# Reshaping a minibinder for a bacterial cupin domain-containing protein

Target, a bacterial cupin domain-containing protein: MRNESCTFKSLDLNADRTELHDLLKLTGCEVSINNMAPNTQVPFFHYHKENEEVYIVLEGSGFVYADGETIKVEKGSVFRMSPSAKRCIKANENGIRFLCIQCKENSLTQFTYGDGAIDKTIEWKI

Starting binder: SLSEEDREILRNVAEDLRVEFKFAGSDEAAQRAFFDAFADELGLDGLDRERLFELIMSGDEDGVVELFDRAQEAYEKLMKYYYDRYLNI

Structure prediction before any mutation:
């Protein structure tokens, strides 16, 4: 963890892949921003041992393979991969940009508003 | 020596590079310039780069595999680039 309570960075989002875990000193997940040029594809199928993933398509379109299913995806598509899912991605003629968020499956123990707390003493100064 | 599974992945890599280089440049000179920059960035040494470019762009995937089979260090650098990019998605 950094000595600060908040870590701020600005990125050039056009790189082929940007990983946030080390950049932001994350301790619970990895987040990557991924760009694939038109008509390119991941050259292998793979899976993970422990981490689930969420993909969020930000721009472009393509196809996602998951354990024998092929799904067309486009801007606004969101989907989850279980750790063992054999996956691959292919970009269509528009290319594809997507976020990939991964964390250890079953690690989120509080997902309701019970973890949040209100502080009514703070005055925001902009 | 590369396993048949690794050879198949490398054939897919060769096809992916051909597609990427064709989009990176509108003519052979531009495509070659992009290839040269890519090879320099990865440090693809110990193999005939001119021959590699020709094999990639002609779609001779088996030729690409044979070239890298004789250049283990370059193969490892190429695959590190692809693994760094895609194995963690």

All structures and binding outcomes here are computed predictions, with no measurements behind them.

## Round 1: N12V/I89H

Q: Does N12V/I89H weaken predicted binding?

A: Yes, greatly, and no reliable binding pose emerges. The binder's Asn12, in helix 1, had hydrogen-bonded to the backbone of target Pro43, which valine's side chain cannot do. Its terminal Ile89 had made backbone bonds to target His46 and His48. Either replacement could be responsible.

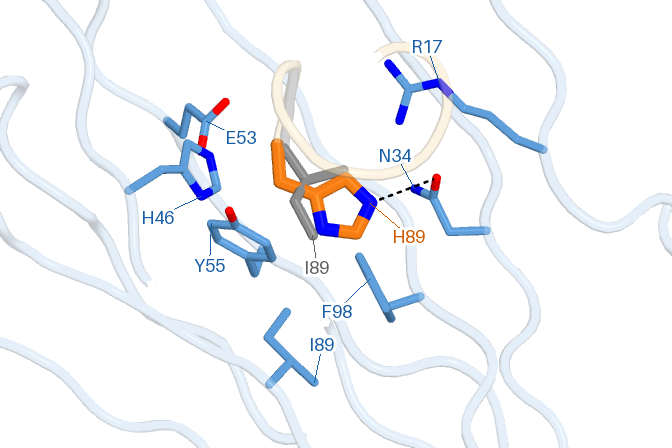
I89H near target Arg17, His46 and Tyr55, with the old side chain gray, the new orange and target residues blue. Only one of the repeated predictions is pictured each time, with dashes for its possible hydrogen bonds; a bond that most other predictions lack is treated as absent in the text.

## Round 2: I9S/N12I

Q: Tell me whether I9S/N12I affects binding.

A: It seems to: predicted binding weakens sharply, with no dependable pose. In helix 1, serine gives up the hydrophobic bulk that rested against target Phe44, while isoleucine cannot supply Asn12's hydrogen bond. Both losses may matter.

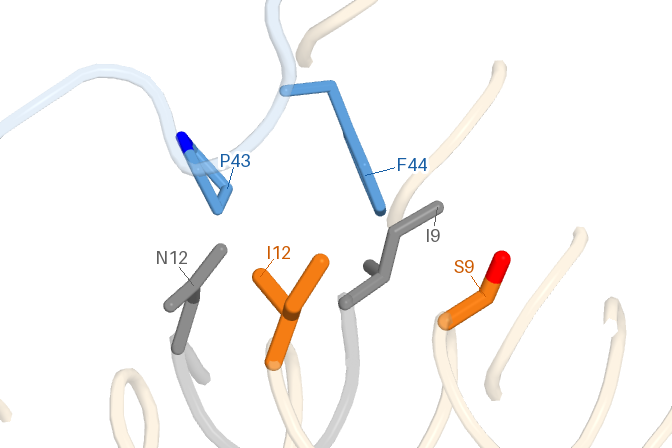
I9S/N12I beside target Pro43 and Phe44.

## Round 3: Y81R/Y82D/Y86F

Q: Tell me plainly whether Y81R/Y82D/Y86F helps or harms binding.

A: It harms predicted binding badly, leaving the pose uncertain. In helix 5, Tyr81 had grazed target Asp16, Tyr82 had leaned on Pro43, and Tyr86 had covered Met36, Val42, Pro43 and Phe44. Adding charges and removing a hydroxyl may disturb this largely nonpolar contact.

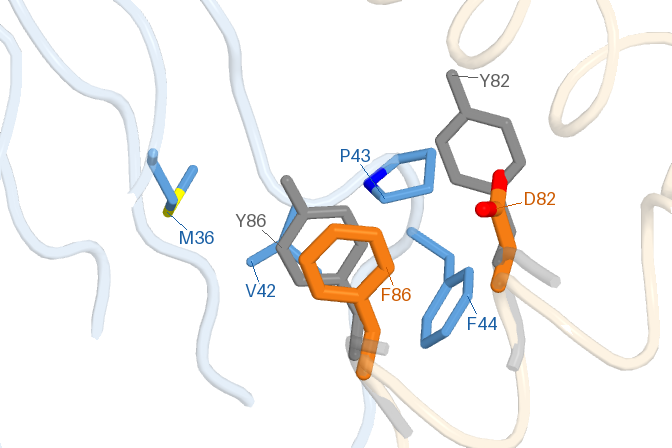
Y82D/Y86F with target Met36, Val42, Pro43 and Phe44.

## Round 4: I9F/Y86F/I89T

Q: Does I9F/Y86F/I89T weaken predicted binding?

A: Yes, by a wide margin. Yet the binder's Phe9 adds target Pro43 to its contacts, Phe86 keeps the tyrosine's partners, and Thr89 hydrogen-bonds to target Arg17 and nestles against Tyr55, Phe98 and Cys100. These contacts do not explain the decline.

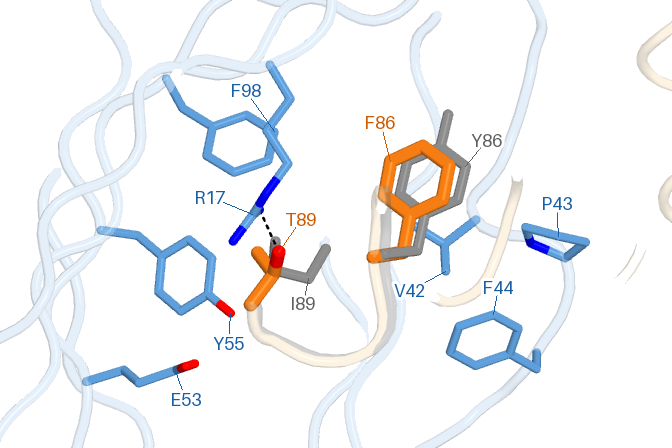
Y86F/I89T with target Arg17, Phe44, Tyr55 and Phe98.

## Round 5: D16N/I89L

Q: Tell me whether D16N/I89L affects binding.

A: It seems to: predicted binding improves, making this the current lead. The binder's Asn16, in helix 1, keeps the bond to target Gln41's backbone, adds contact with Thr40 and sheds a negative charge. Leu89 reaches target Phe98 and gains a backbone bond to Arg87. Binder Glu20 also no longer lies near the like-charged target Asp16. The replacements' shares cannot be separated.

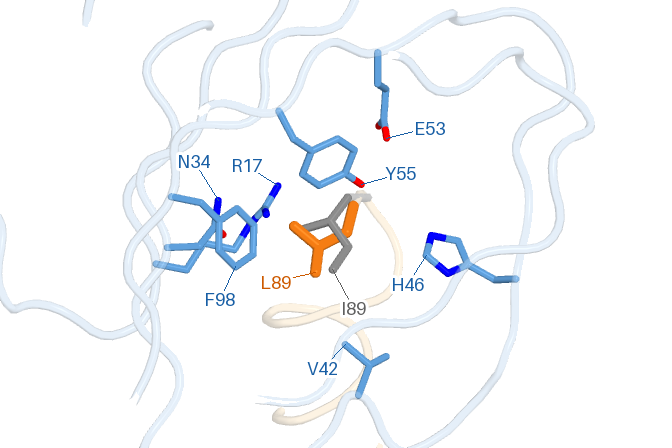
I89L among target His46, Tyr55 and Phe98.

## Round 6: F23V/L87H

Q: Tell me plainly whether F23V/L87H helps or harms binding.

A: It harms binding in the prediction. Valine in helix 1 loses Phe23's contact with target Pro38. In the binder's tail, His87 keeps the backbone bond to target His46 but loses leucine's packing against Phe44 and His46. Reduced hydrophobic contact is a plausible cause.

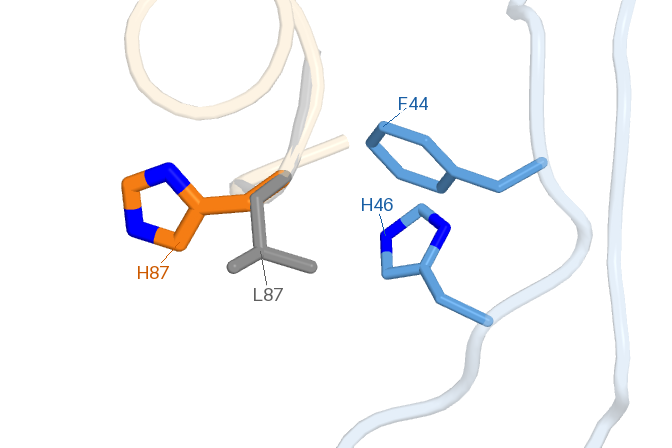
L87H beside target Phe44 and His46.

## Round 7: Y83H/L89V

Q: Does Y83H/L89V weaken predicted binding?

A: Yes, it does. The binder's His83, in helix 5, still meets target Phe44, and Val89 still meets Phe98, trading a backbone bond to Arg87 for one to Tyr55. Such similar contacts explain little, though histidine may be too polar a partner for Phe44.

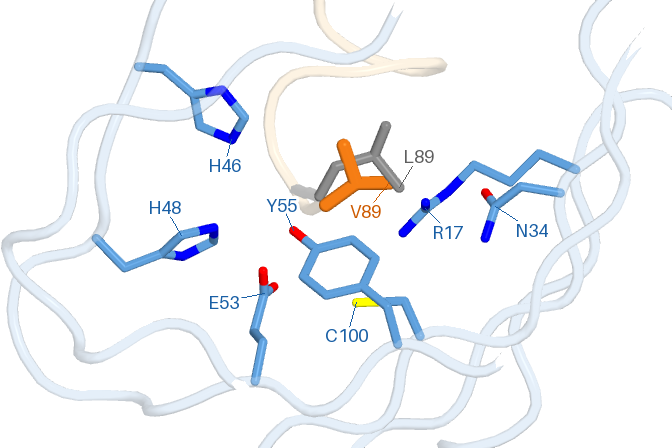
L89V near target His46, His48 and Tyr55.

## Round 8: Y86V/L87H

Q: Tell me whether Y86V/L87H affects binding.

A: It seems to: predicted binding falls steeply, and no convincing pose remains. The binder's Tyr86 and Leu87 had together covered target Met36, Val42 to Phe44, and His46. Shrinking one and making the other polar probably undermines that packing.

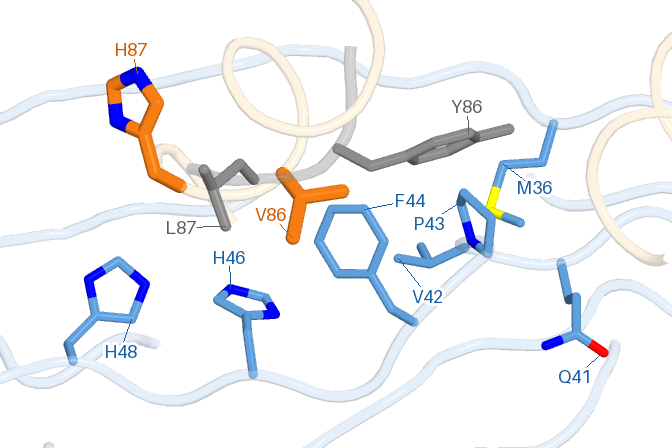
Y86V/L87H along target Val42, Pro43, Phe44 and His46.

## Round 9: Y83H/L89F

Q: Tell me plainly whether Y83H/L89F helps or harms binding.

A: It does major harm to predicted binding. The binder's His83 again touches target Phe44. Phe89 adds contact with target Asn34 and Val42, while binder Asn88 loses its side-chain bond to Gln102. Only position 89 differs from round 7, so phenylalanine appears less suitable than valine, perhaps through crowding.

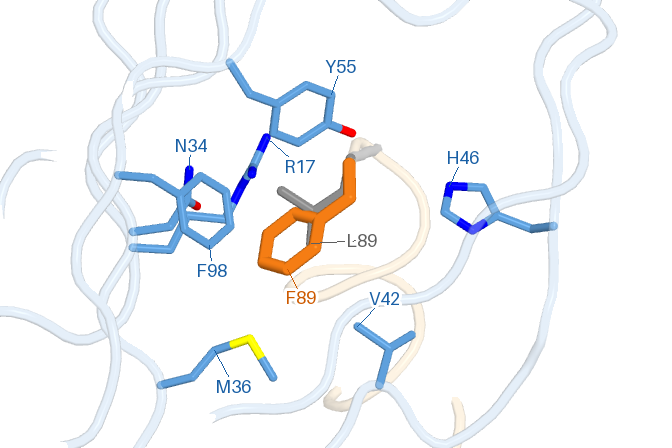
L89F among target Asn34, Val42 and Phe98.

## Round 10: R85Q/Y86V

Q: Does R85Q/Y86V weaken predicted binding?

A: Yes, severely. In helix 5, neutral Gln85 forfeits the salt bridge to target Asp16 and the bond to Asn35's backbone, meeting Arg17 instead. Val86 gains target His46 but loses Met36, and binder Leu87 leaves Phe44. Lost charge pairing and lost aromatic bulk could both contribute.

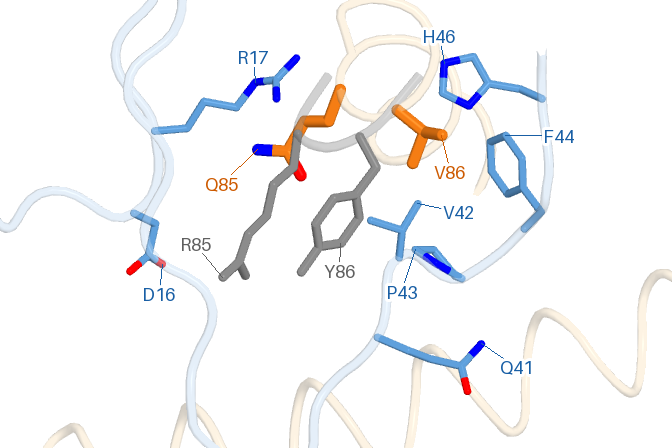
R85Q/Y86V with target Asp16, Arg17, Phe44 and His46.

## Round 11: Y82T/L89A

Q: Tell me whether Y82T/L89A affects binding.

A: It seems to: predicted binding is much weaker. The binder's Thr82 only brushes target Pro43 and Phe44. Ala89 loses leucine's contact with target Phe98 and its backbone bonds to His46, His48 and Arg87. Alanine is probably too small to seat the tail in this pocket.

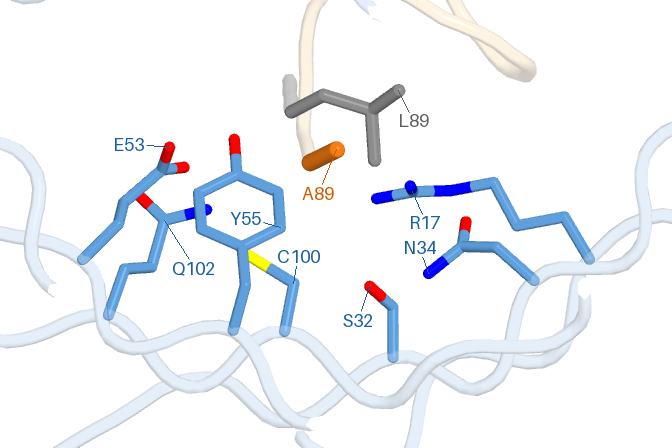
L89A near target Arg17, Asn34, Tyr55 and Cys100.

## Round 12: V19N/N88G

Q: Tell me plainly whether V19N/N88G helps or harms binding.

A: It helps predicted binding and becomes the current lead. In helix 1, Asn19 keeps valine's contact with target Asn39 and adds a hydrogen bond to its backbone. Gly88 retains only the backbone bond to target Gln102, but its flexibility may let the tail settle, since Leu89 now reaches Cys100.

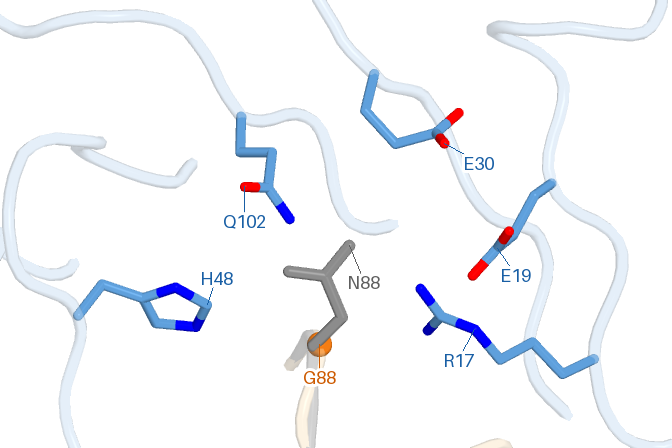
N88G near target Arg17, His48 and Gln102.

## Round 13: F23L/L89N

Q: Does F23L/L89N weaken predicted binding?

A: No, it looks about the same, so the current lead stays. The binder's Leu23 keeps target Pro38 but loses Ala37. Asn89 gives up target Tyr55, Phe98 and the Arg87 bond, yet hydrogen-bonds to Arg17, Ser32 and Asn34. Polar contacts may compensate for lost packing.

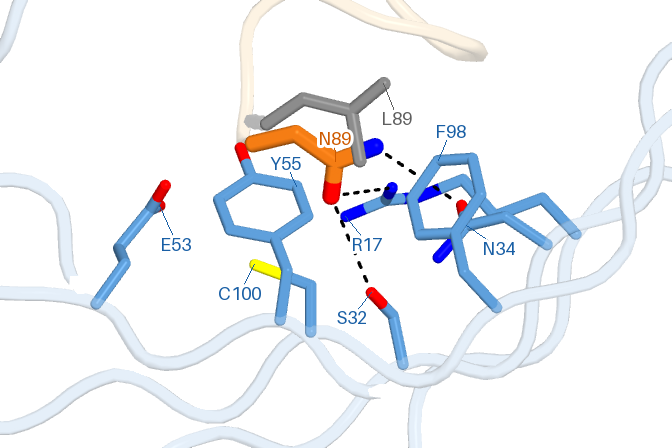
L89N among target Arg17, Ser32 and Asn34.

## Round 14: Y82R/L89Q

Q: Tell me whether Y82R/L89Q affects binding.

A: It seems to: predicted binding drops substantially. The binder's Arg82 finds no lasting partner, abandoning target Pro43. Gln89 hydrogen-bonds to target Asn34 but loses Cys100 and Arg87. Binder Ile9, Tyr81 and Tyr86 also lose contacts, suggesting a wider disturbance.

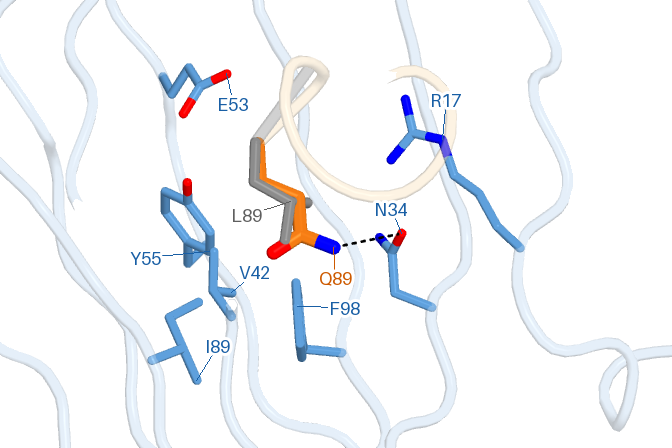
L89Q near target Asn34, Tyr55 and Phe98.

## Round 15: A24K/Y82Q/Y83L

Q: Tell me plainly whether A24K/Y82Q/Y83L helps or harms binding.

A: It helps, according to the prediction, and becomes the current lead. In helix 1, Lys24 forms a salt bridge to target Asp16 where alanine had no stable contact. Leu83 preserves hydrophobic contact with target Phe44, while Gln82 merely skims Pro43 and Phe44. The bridge may outweigh reduced packing and binder Glu20's renewed closeness to Asp16, but it is not tested alone.

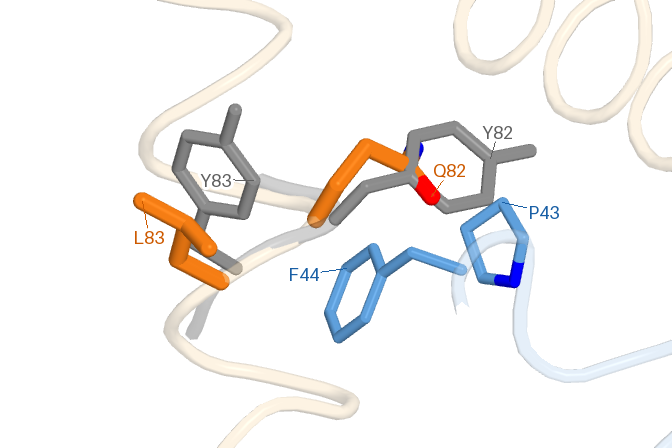
Y82Q/Y83L beside target Pro43 and Phe44.

## Round 16: N12S/E20Q

Q: Does N12S/E20Q weaken predicted binding?

A: Yes, it does. The binder's Gln20 removes a like charge near target Asp16 and keeps contact with Ala37. Ser12 still touches target Pro43 but loses the bond to its backbone, which may cost more than the charge relief gains.

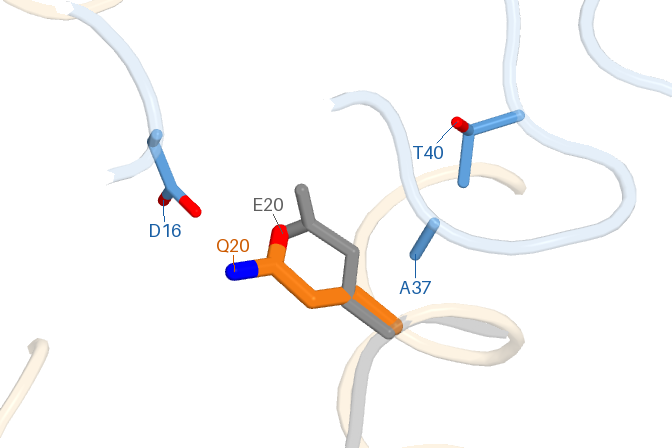
E20Q near target Asp16, Ala37 and Thr40.

## What this target wants

The best design comes from round 15 and carries D16N/V19N/A24K/Y82Q/Y83L/N88G/I89L. It has a confidently modelled interface and far better predicted binding than the start.

Final binder: SLSEEDREILRNVAENLRNEFKFKGSDEAAQRAFFDAFADELGLDGLDRERLFELIMSGDEDGVVELFDRAQEAYEKLMKYQLDRYLGL

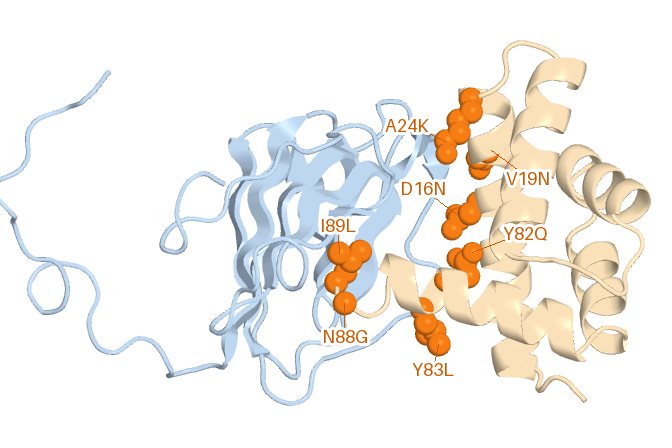
The final complex, target pale blue and binder pale orange, with changed side chains as orange spheres.

Replacements always come in groups here, so individual preferences remain inferences. The predictions favor covering the target's Val42 to Phe44 loop with binder Ile9, Val13, Leu83, Tyr86 and Leu87, and its Pro38 with a sizeable hydrophobic residue at 23. They favor binder asparagines at 12, 16 and 19 bonding to the target's backbone, and positive Lys24 and Arg85 facing target Asp16.

The binder's tail does best with backbone bonds to target His46, His48 and Gln102, a flexible Gly88, and Leu89 against target Tyr55, Phe98 and Cys100. Asparagine at 89 also appears tolerated.

In the binder, the predictions argue against replacing Asn12 or Tyr86, placing histidine at 83 or 87, charging position 82, or making 89 very small or aromatic.